The target was a DUF2147 domain-containing protein from Cyanophyceae. Its binding site lay mostly on β-strands and adjoining loops, and presented a mixture of hydrophobic, polar and charged side chains.

Target sequence: MKITKYPIAIAISALSIFSTPVIAENVKEYWVGFGKNNSDEKLKLNEKSIRFETMLADHTINNTDGFYNNDDRFPKITVVVFEYSVNNRKRMAYTKSCNAGNLTNKPYWKTYTSVADNWPQYFRVNVKSIASRQMLARVCTLSLPSQ

Starting minibinder, 70 residues: SIKEKIIKFQKEYKEELSKSRKYPPVTQKEFEELADEVINFFEKYGVPFTDKNLKKVADAYMFAYLHKNL

Backbone model:
Amino acid sequence: MKITKYPIAIAISALSIFSTPVIAENVKEYWVGFGKNNSDEKLKLNEKSIRFETMLADHTINNTDGFYNNDDRFPKITVVVFEYSVNNRKRMAYTKSCNAGNLTNKPYWKTYTSVADNWPQYFRVNVKSIASRQMLARVCTLSLPSQ
Amino acid sequence: SIKEKIIKFQKEYKEELSKSRKYPPVTQKEFEELADEVINFFEKYGVPFTDKNLKKVADAYMFAYLHKNL
Repeated sequence: MKITKYPIAIAISALSIFSTPVIAENVKEYWVGFGKNNSDEKLKLNEKSIRFETMLADHTINNTDGFYNNDDRFPKITVVVFEYSVNNRKRMAYTKSCNAGNLTNKPYWKTYTSVADNWPQYFRVNVKSIASRQMLARVCTLSLPSQ
Repeated sequence: SIKEKIIKFQKEYKEELSKSRKYPPVTQKEFEELADEVINFFEKYGVPFTDKNLKKVADAYMFAYLHKNL
């Protein structure tokens, strides 16, 4: 026990080796498949990733990510944030297309893409397949608070 | 030109993505319009026109275009 403290204080090898259990804590992710879209791409949702977030309504990359912490000139909106994947390539996204647990008319979401170090951008993704519609419907269902 | 460099990055990235999936053909007009959007982004937000930034933004805009319908 006491000898273990001194190797841990040197830290480099212990942290590198024992960081594997931290990666394994991704077991709290729950990836559920929705089949393939019309382009034969597998869509999956991390059902543990759904949450509400507040962001600026005029969501510009430079202004929303680090320069406003108390600026009432830009109204804030609440969106549903989620993580999904396309052929196991993970993407963060948000949608305004949920209303009381249901999809709105002509639903869509926006996918986060880091376009430069300080300029993240969200790009529109249209719901064009049964798989993407079912996935986004599941996002809206999961966004409801547990009763 | 900067625009030609952006289009080169877009074509290279589409080709890389196409190794694992088929995408519809992208016309030269579409490449040019996407490159104009990239340039507009740089100008609007004052992003430095480095090759690193051009590649990152060009790749991101091409990815978004190719995956805009799911």

In the starting design, the binder's second and third helices and the loop between them covered target Val115, Trp119 and Phe123. The loop after its first helix reached target Ser39 and Glu41, and its C-terminal tail paired with the target backbone at Asn126. None of these binders was made or assayed, and all structures and binding effects are computed predictions. Each variant was built on and compared with the current lead, initially the starting design.

The F41Y/N53V substitutions were predicted to be neutral with respect to affinity. In the binder's second helix, Phe41 lay against target Val115 and Trp119. Tyrosine kept both contacts, reached target Gln121 and formed a hydrogen bond to the Trp119 backbone. Binder position 53 made no consistent contact as either asparagine or valine. The new hydrogen bond may only have repaid the cost of removing water from the hydroxyl. Neither mutation was kept.

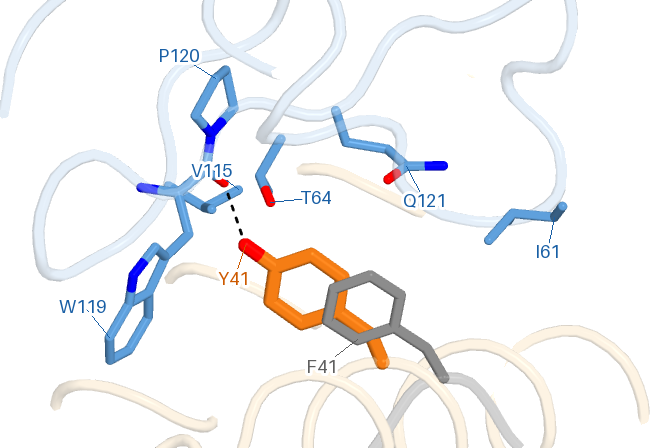
F41Y beside target Val115, Trp119 and Gln121, with the old side chain in gray, the new one in orange and target residues in blue. In every panel, a dashed line is a polar contact in that particular model; the text counts only contacts that most of the models share.

Given Y45K/K56Q/F63E, the model expected greatly improved binding. In the binder's third helix, Phe63 had rested against target Arg91, whereas Glu63 formed salt bridges with both Arg89 and Arg91. Binder Lys45 lay against target Trp119, which Tyr45 had only grazed. Binder Gln56 gave up the lysine's salt bridge to target Asp117. The pose also shifted, and binder Lys22 gained backbone hydrogen bonding with target Ser39 and contact with Asp40. Placing a carboxylate beside two arginines was a plausible source of the gain, although no mutation was tested alone. This variant became the current lead.

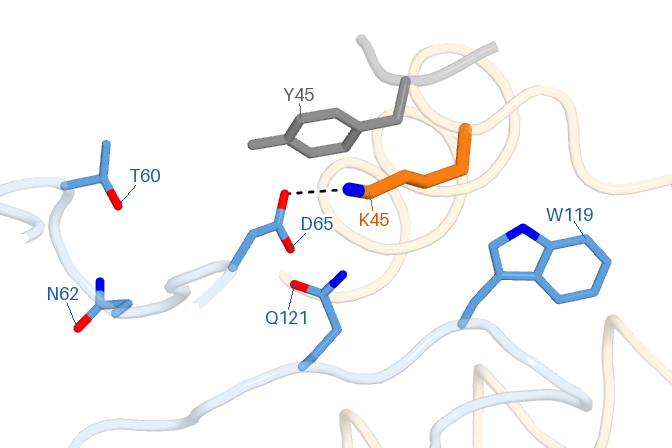
Y45K with target Thr60, Asp65 and Trp119.

K22R/V47L/E63R pushed predicted binding sharply downward. Binder Arg63 lost the salt bridges to target Arg89 and Arg91 and merely brushed Thr113. Binder Arg22 kept none of the lysine's contacts with target Ser39 and Asp40, while Leu47 met target Trp119 as valine had. A positive charge facing the arginine pair was probably unfavorable, but its effect could not be separated from the other changes. The mutations were discarded.

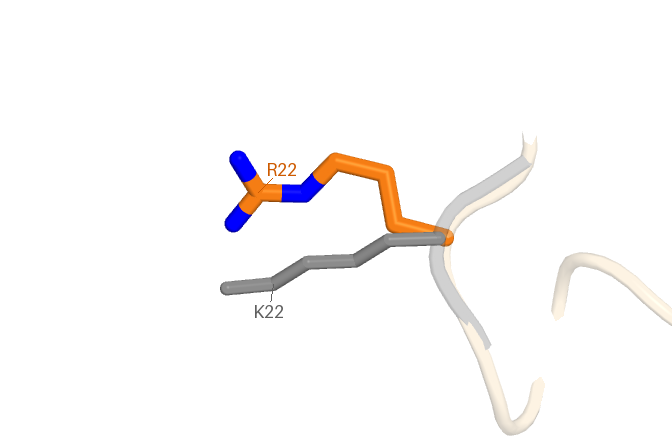
K22R, with the old binder superimposed on the new pose and no target residue near enough to draw.

With N69Q, the binder was predicted to grip the target far less well. In the binder's tail, Asn69 had hydrogen-bonded to target Asn126 and rested against Lys128. Glutamine, one methylene longer, kept the Lys128 contact but lost the hydrogen bond, while binder Leu70 gained a backbone pairing with target Ser129. These small changes did not by themselves explain so large a decline. Asn69 was retained.

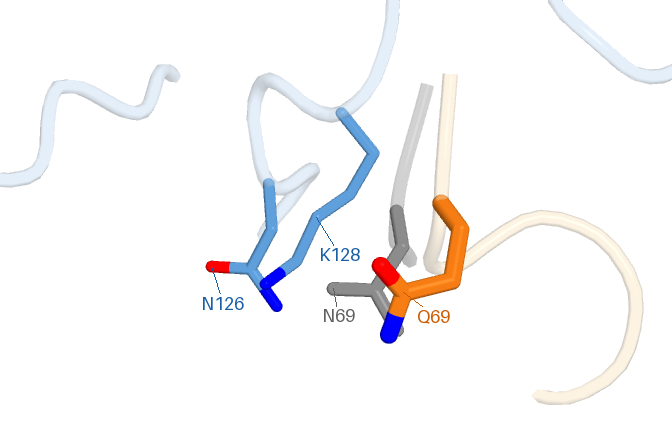
N69Q with target Asn126 and Lys128.

The R21S substitution enhanced predicted affinity for the target. Arg21, in the loop after the binder's first helix, had formed a salt bridge with target Glu41. Serine stayed against Glu41 and hydrogen-bonded to both it and target Asn87, and neighboring binder Ser20 also gained hydrogen bonds to Asn87. The small polar side chain apparently let the loop settle into a network that outweighed the loss of the original salt bridge and of the one between binder Glu63 and target Arg89. R21S was carried forward.

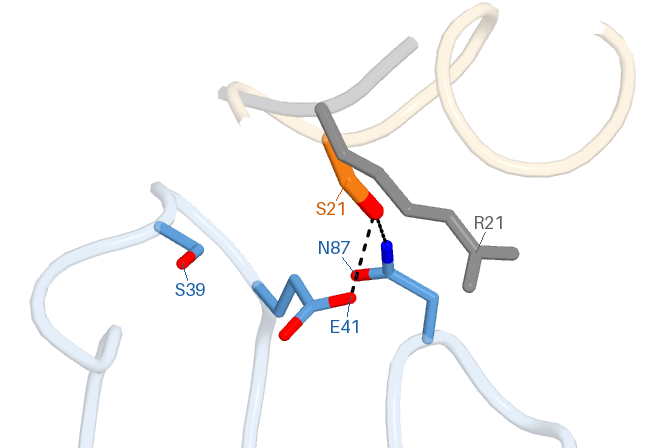
R21S with target Ser39, Glu41 and Asn87.

For F9L/V57A, the model anticipated improved binding. Position 9, in the binder's first helix, had no stable target contact before or after. In the third helix, Ala57 lost valine's contact with target Ala116 but kept the packing and backbone hydrogen bond with Val115. Nearby, binder Gln56 gained a hydrogen bond to the backbone of target Ser114 and contact with Val115, and binder Pro48 met target Trp119. A smaller residue at 57 may have let the helix seat more closely, though F9L could have contributed indirectly. Both mutations entered the current lead.

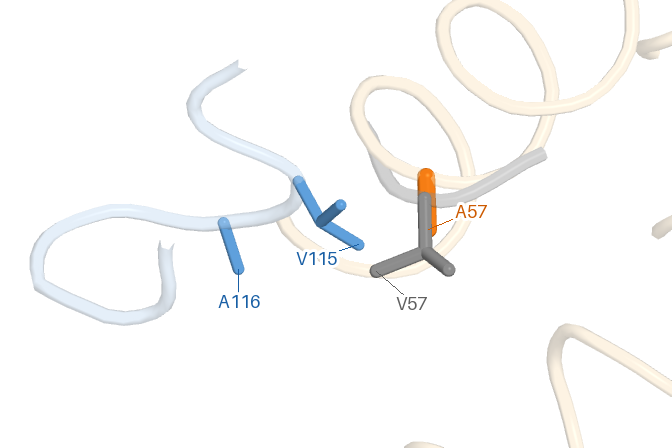
V57A with target Val115 and Ala116.

L70H moved computed binding downward. The binder's terminal Leu70 lay against target Trp109 and Val125. Histidine preserved those contacts and added contact with target Val86 and hydrogen bonds to Asn37 and the Ser129 backbone. The additional contacts thus brought no benefit, possibly because a polar imidazole was costlier than leucine to bury among hydrophobic side chains. Leu70 was kept.

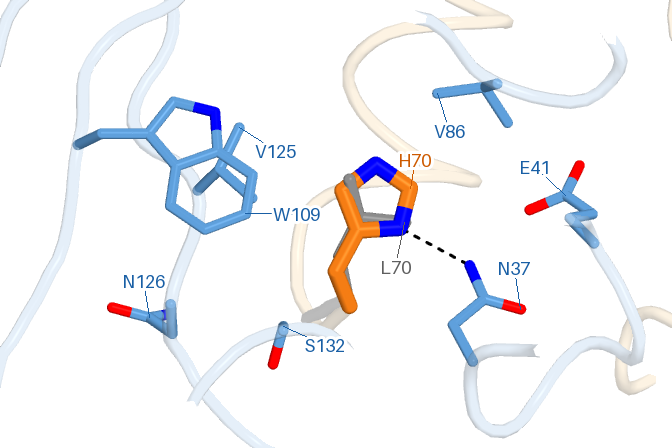
L70H with target Asn37, Val86, Trp109 and Val125.

With K22M/N53S/A60T, the modelled grip on the target stayed about the same. Binder Met22 reproduced the lysine's contacts with target Ser39 and Asp40, consistent with an interaction made largely through the backbone. In the third helix, Ser53 loosened the contact with target Ala116, while Thr60 extended alanine's contact with target Val115 to Thr113 and Phe123. The effects were either small or offsetting, and the current lead was unchanged.

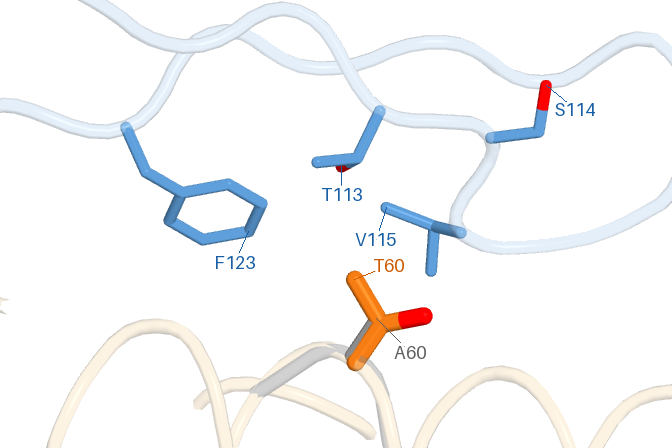
A60T with target Thr113, Val115 and Phe123.

The V47I substitution was neutral with respect to predicted affinity. In the loop between the binder's second and third helices, both valine and isoleucine contacted target Trp119. Binder Pro48 lost its contact with that ring, while packing appeared elsewhere, including binder Leu17 against target Arg89. Valine seemed to supply enough hydrophobic surface already, and it was retained.

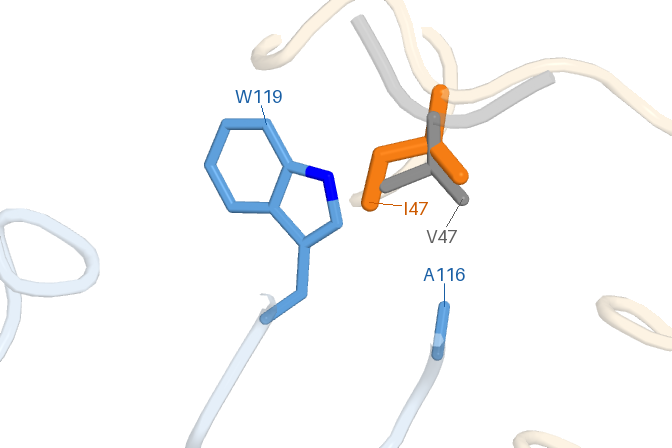
V47I with target Ala116 and Trp119.

Given V47I/A57G/N69D, the model expected essentially unaltered binding. Binder Ile47 touched target Ala116 as well as Trp119, and binder Pro48 again lost its contact. Binder Gly57 kept the backbone hydrogen bond to target Val115 without alanine's packing. In the tail, Asp69, similar in size and shape to asparagine, preserved the hydrogen bond to target Asn126 and the contact with Lys128, but formed no salt bridge. None of these mutations was adopted.

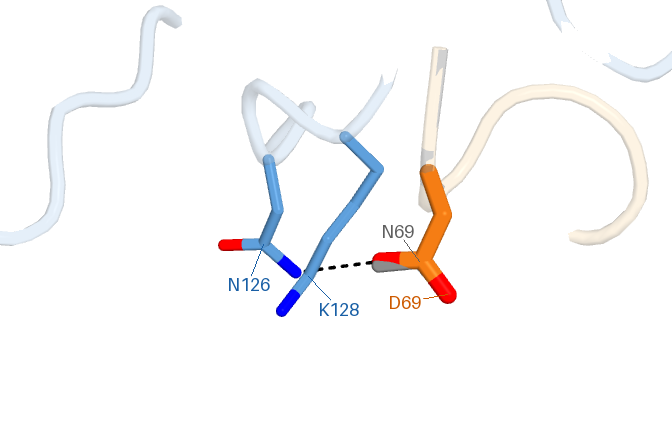
N69D with target Asn126 and Lys128.

A57G alone moved predicted binding in neither direction. Removing the methyl group from binder position 57 ended its packing against target Val115, but the backbone hydrogen bond persisted, and the backbone of binder Lys45 gained a hydrogen bond to target Trp119. Close backbone approach therefore appeared to matter more here than side-chain contact. The current lead kept Ala57.

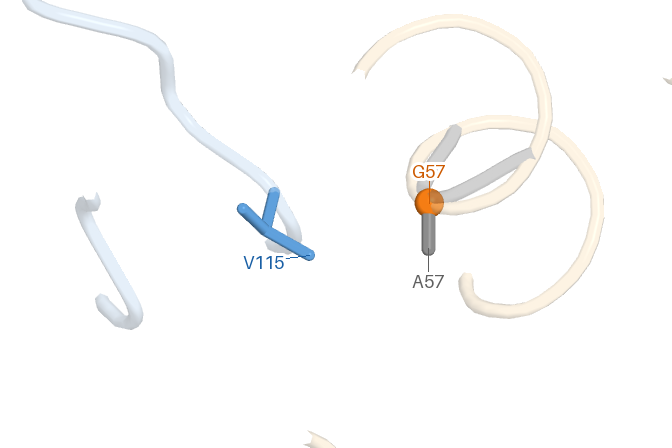
A57G with target Val115.

With S21G/Y61I/H67R, the binder was expected to hold the target less well. Binder Gly21 lacked the serine's hydrogen bonds to target Glu41 and Asn87. In the third helix, Ile61 still met target Phe123 but no longer reached Val115. Binder Arg67 replaced histidine's hydrogen bond to target Glu41 with a salt bridge, but also brought positive charge near target Arg91. Lost hydrogen bonds, reduced packing and repulsion could each have contributed, and the variant was set aside.

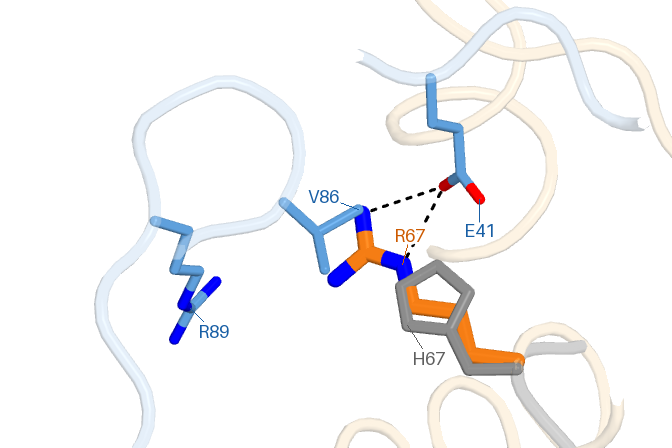
H67R with target Glu41, Val86 and Arg89.

The H67N substitution left computed affinity about the same. At the end of the binder's third helix, asparagine kept histidine's hydrogen bond to target Glu41 but lost the contact with Val86. Binder Ser21 disengaged from target Glu41, while binder Glu63 regained its salt bridge to target Arg89. A neutral hydrogen-bond donor seemed sufficient at position 67, but offered no advantage, so His67 remained.

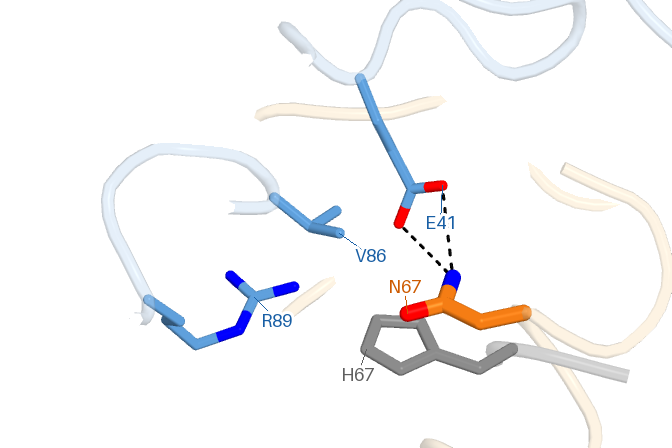
H67N with target Glu41, Val86 and Arg89.

For N69Y, the model expected no appreciable change in binding. Binder Tyr69 lost the hydrogen bond to target Asn126 and instead lay against both Asn126 and Lys128. That bond was therefore not indispensable. Packing by the aromatic ring may have compensated in a way that glutamine could not. The mutation was not carried forward.

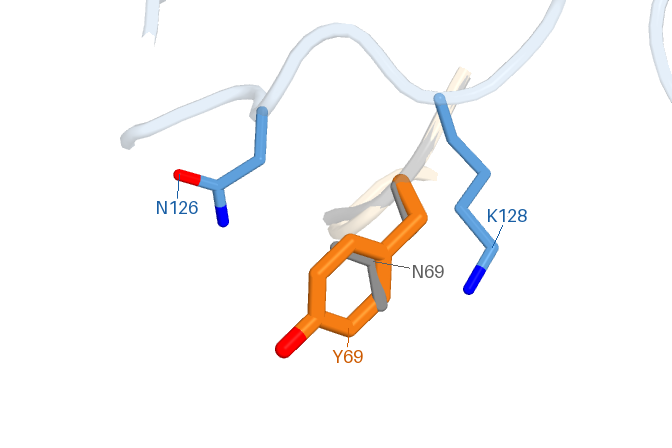
N69Y with target Asn126 and Lys128.

K68Y shifted modelled binding neither up nor down. Tyrosine at this position in the binder's tail kept the backbone hydrogen bonds to target Asn126 and added contact with Arg124. Elsewhere, binder Leu70 reached target Leu43, and binder Ser21 lost its hydrogen bond to target Glu41. Position 68 appeared to act mainly through its backbone, and the lysine was retained.

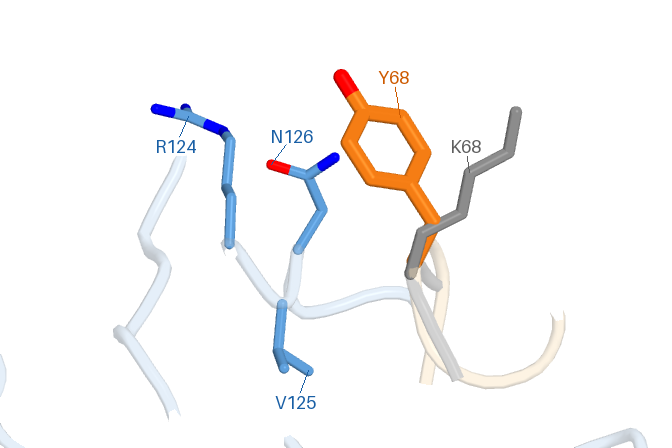
K68Y with target Arg124, Val125 and Asn126.

With K45Y/H67I/K68N, the predicted grip on the target weakened. Binder Tyr45 only skimmed target Trp119, against which the lysine had packed. Binder Ile67 could not hydrogen-bond to target Glu41 and made only marginal contact with Val86, and binder Ser21 also withdrew from Glu41. Binder Asn68 preserved the backbone bonds to target Asn126, which made positions 45 and 67 the likelier causes, although neither was isolated. The current lead was retained.

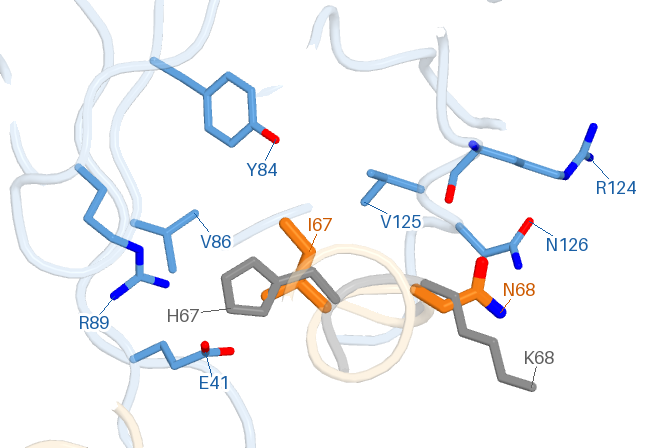
K68N and H67I with target Glu41, Tyr84, Val86, Arg124 and Asn126.

The best design overall carried F9L/R21S/Y45K/K56Q/V57A/F63E. It was predicted to bind far better than the starting design, and its interface was modelled with confidence.

Final sequence: SIKEKIIKLQKEYKEELSKSSKYPPVTQKEFEELADEVINFFEKKGVPFTDKNLKQAADAYMEAYLHKNL

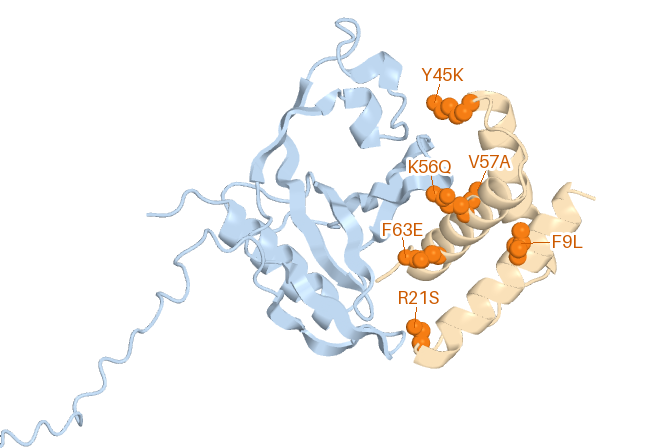
The final complex, with the target in pale blue, the binder in pale orange and side chains that differ from the start as orange spheres.

Taken together, the predictions favored a binder that covered the target's hydrophobic strand surface closely. Binder Phe41, Lys45, Val47 and Pro48 surrounded target Trp119, while binder Ala57, Ala60, Tyr61 and Ala64 covered target Val115 and Phe123. An aromatic residue at 41 and valine or isoleucine at 47 suited this surface. So did alanine or glycine at 57, where the two backbones met.

At the polar part of the site, the predictions favored serine over arginine at binder position 21, facing target Glu41 and Asn87. The better variants also had glutamate at 63, beside target Arg89 and Arg91, and histidine or asparagine at 67, bonded to target Glu41. Arginine at binder positions 22, 63 or 67, glycine at 21, and isoleucine at 61 or 67 appeared only in combinations that fared worse, so the case for avoiding each was less direct.

In the binder's tail, the predictions favored backbone pairing of positions 68 and 70 with target Asn126, and a nonpolar leucine at 70 against target Trp109 and Val125. Binder position 68 accepted lysine or tyrosine, and 69 accepted asparagine, aspartate or tyrosine. The clearest residues to avoid were glutamine at 69 and histidine at 70, each of which lowered predicted binding on its own.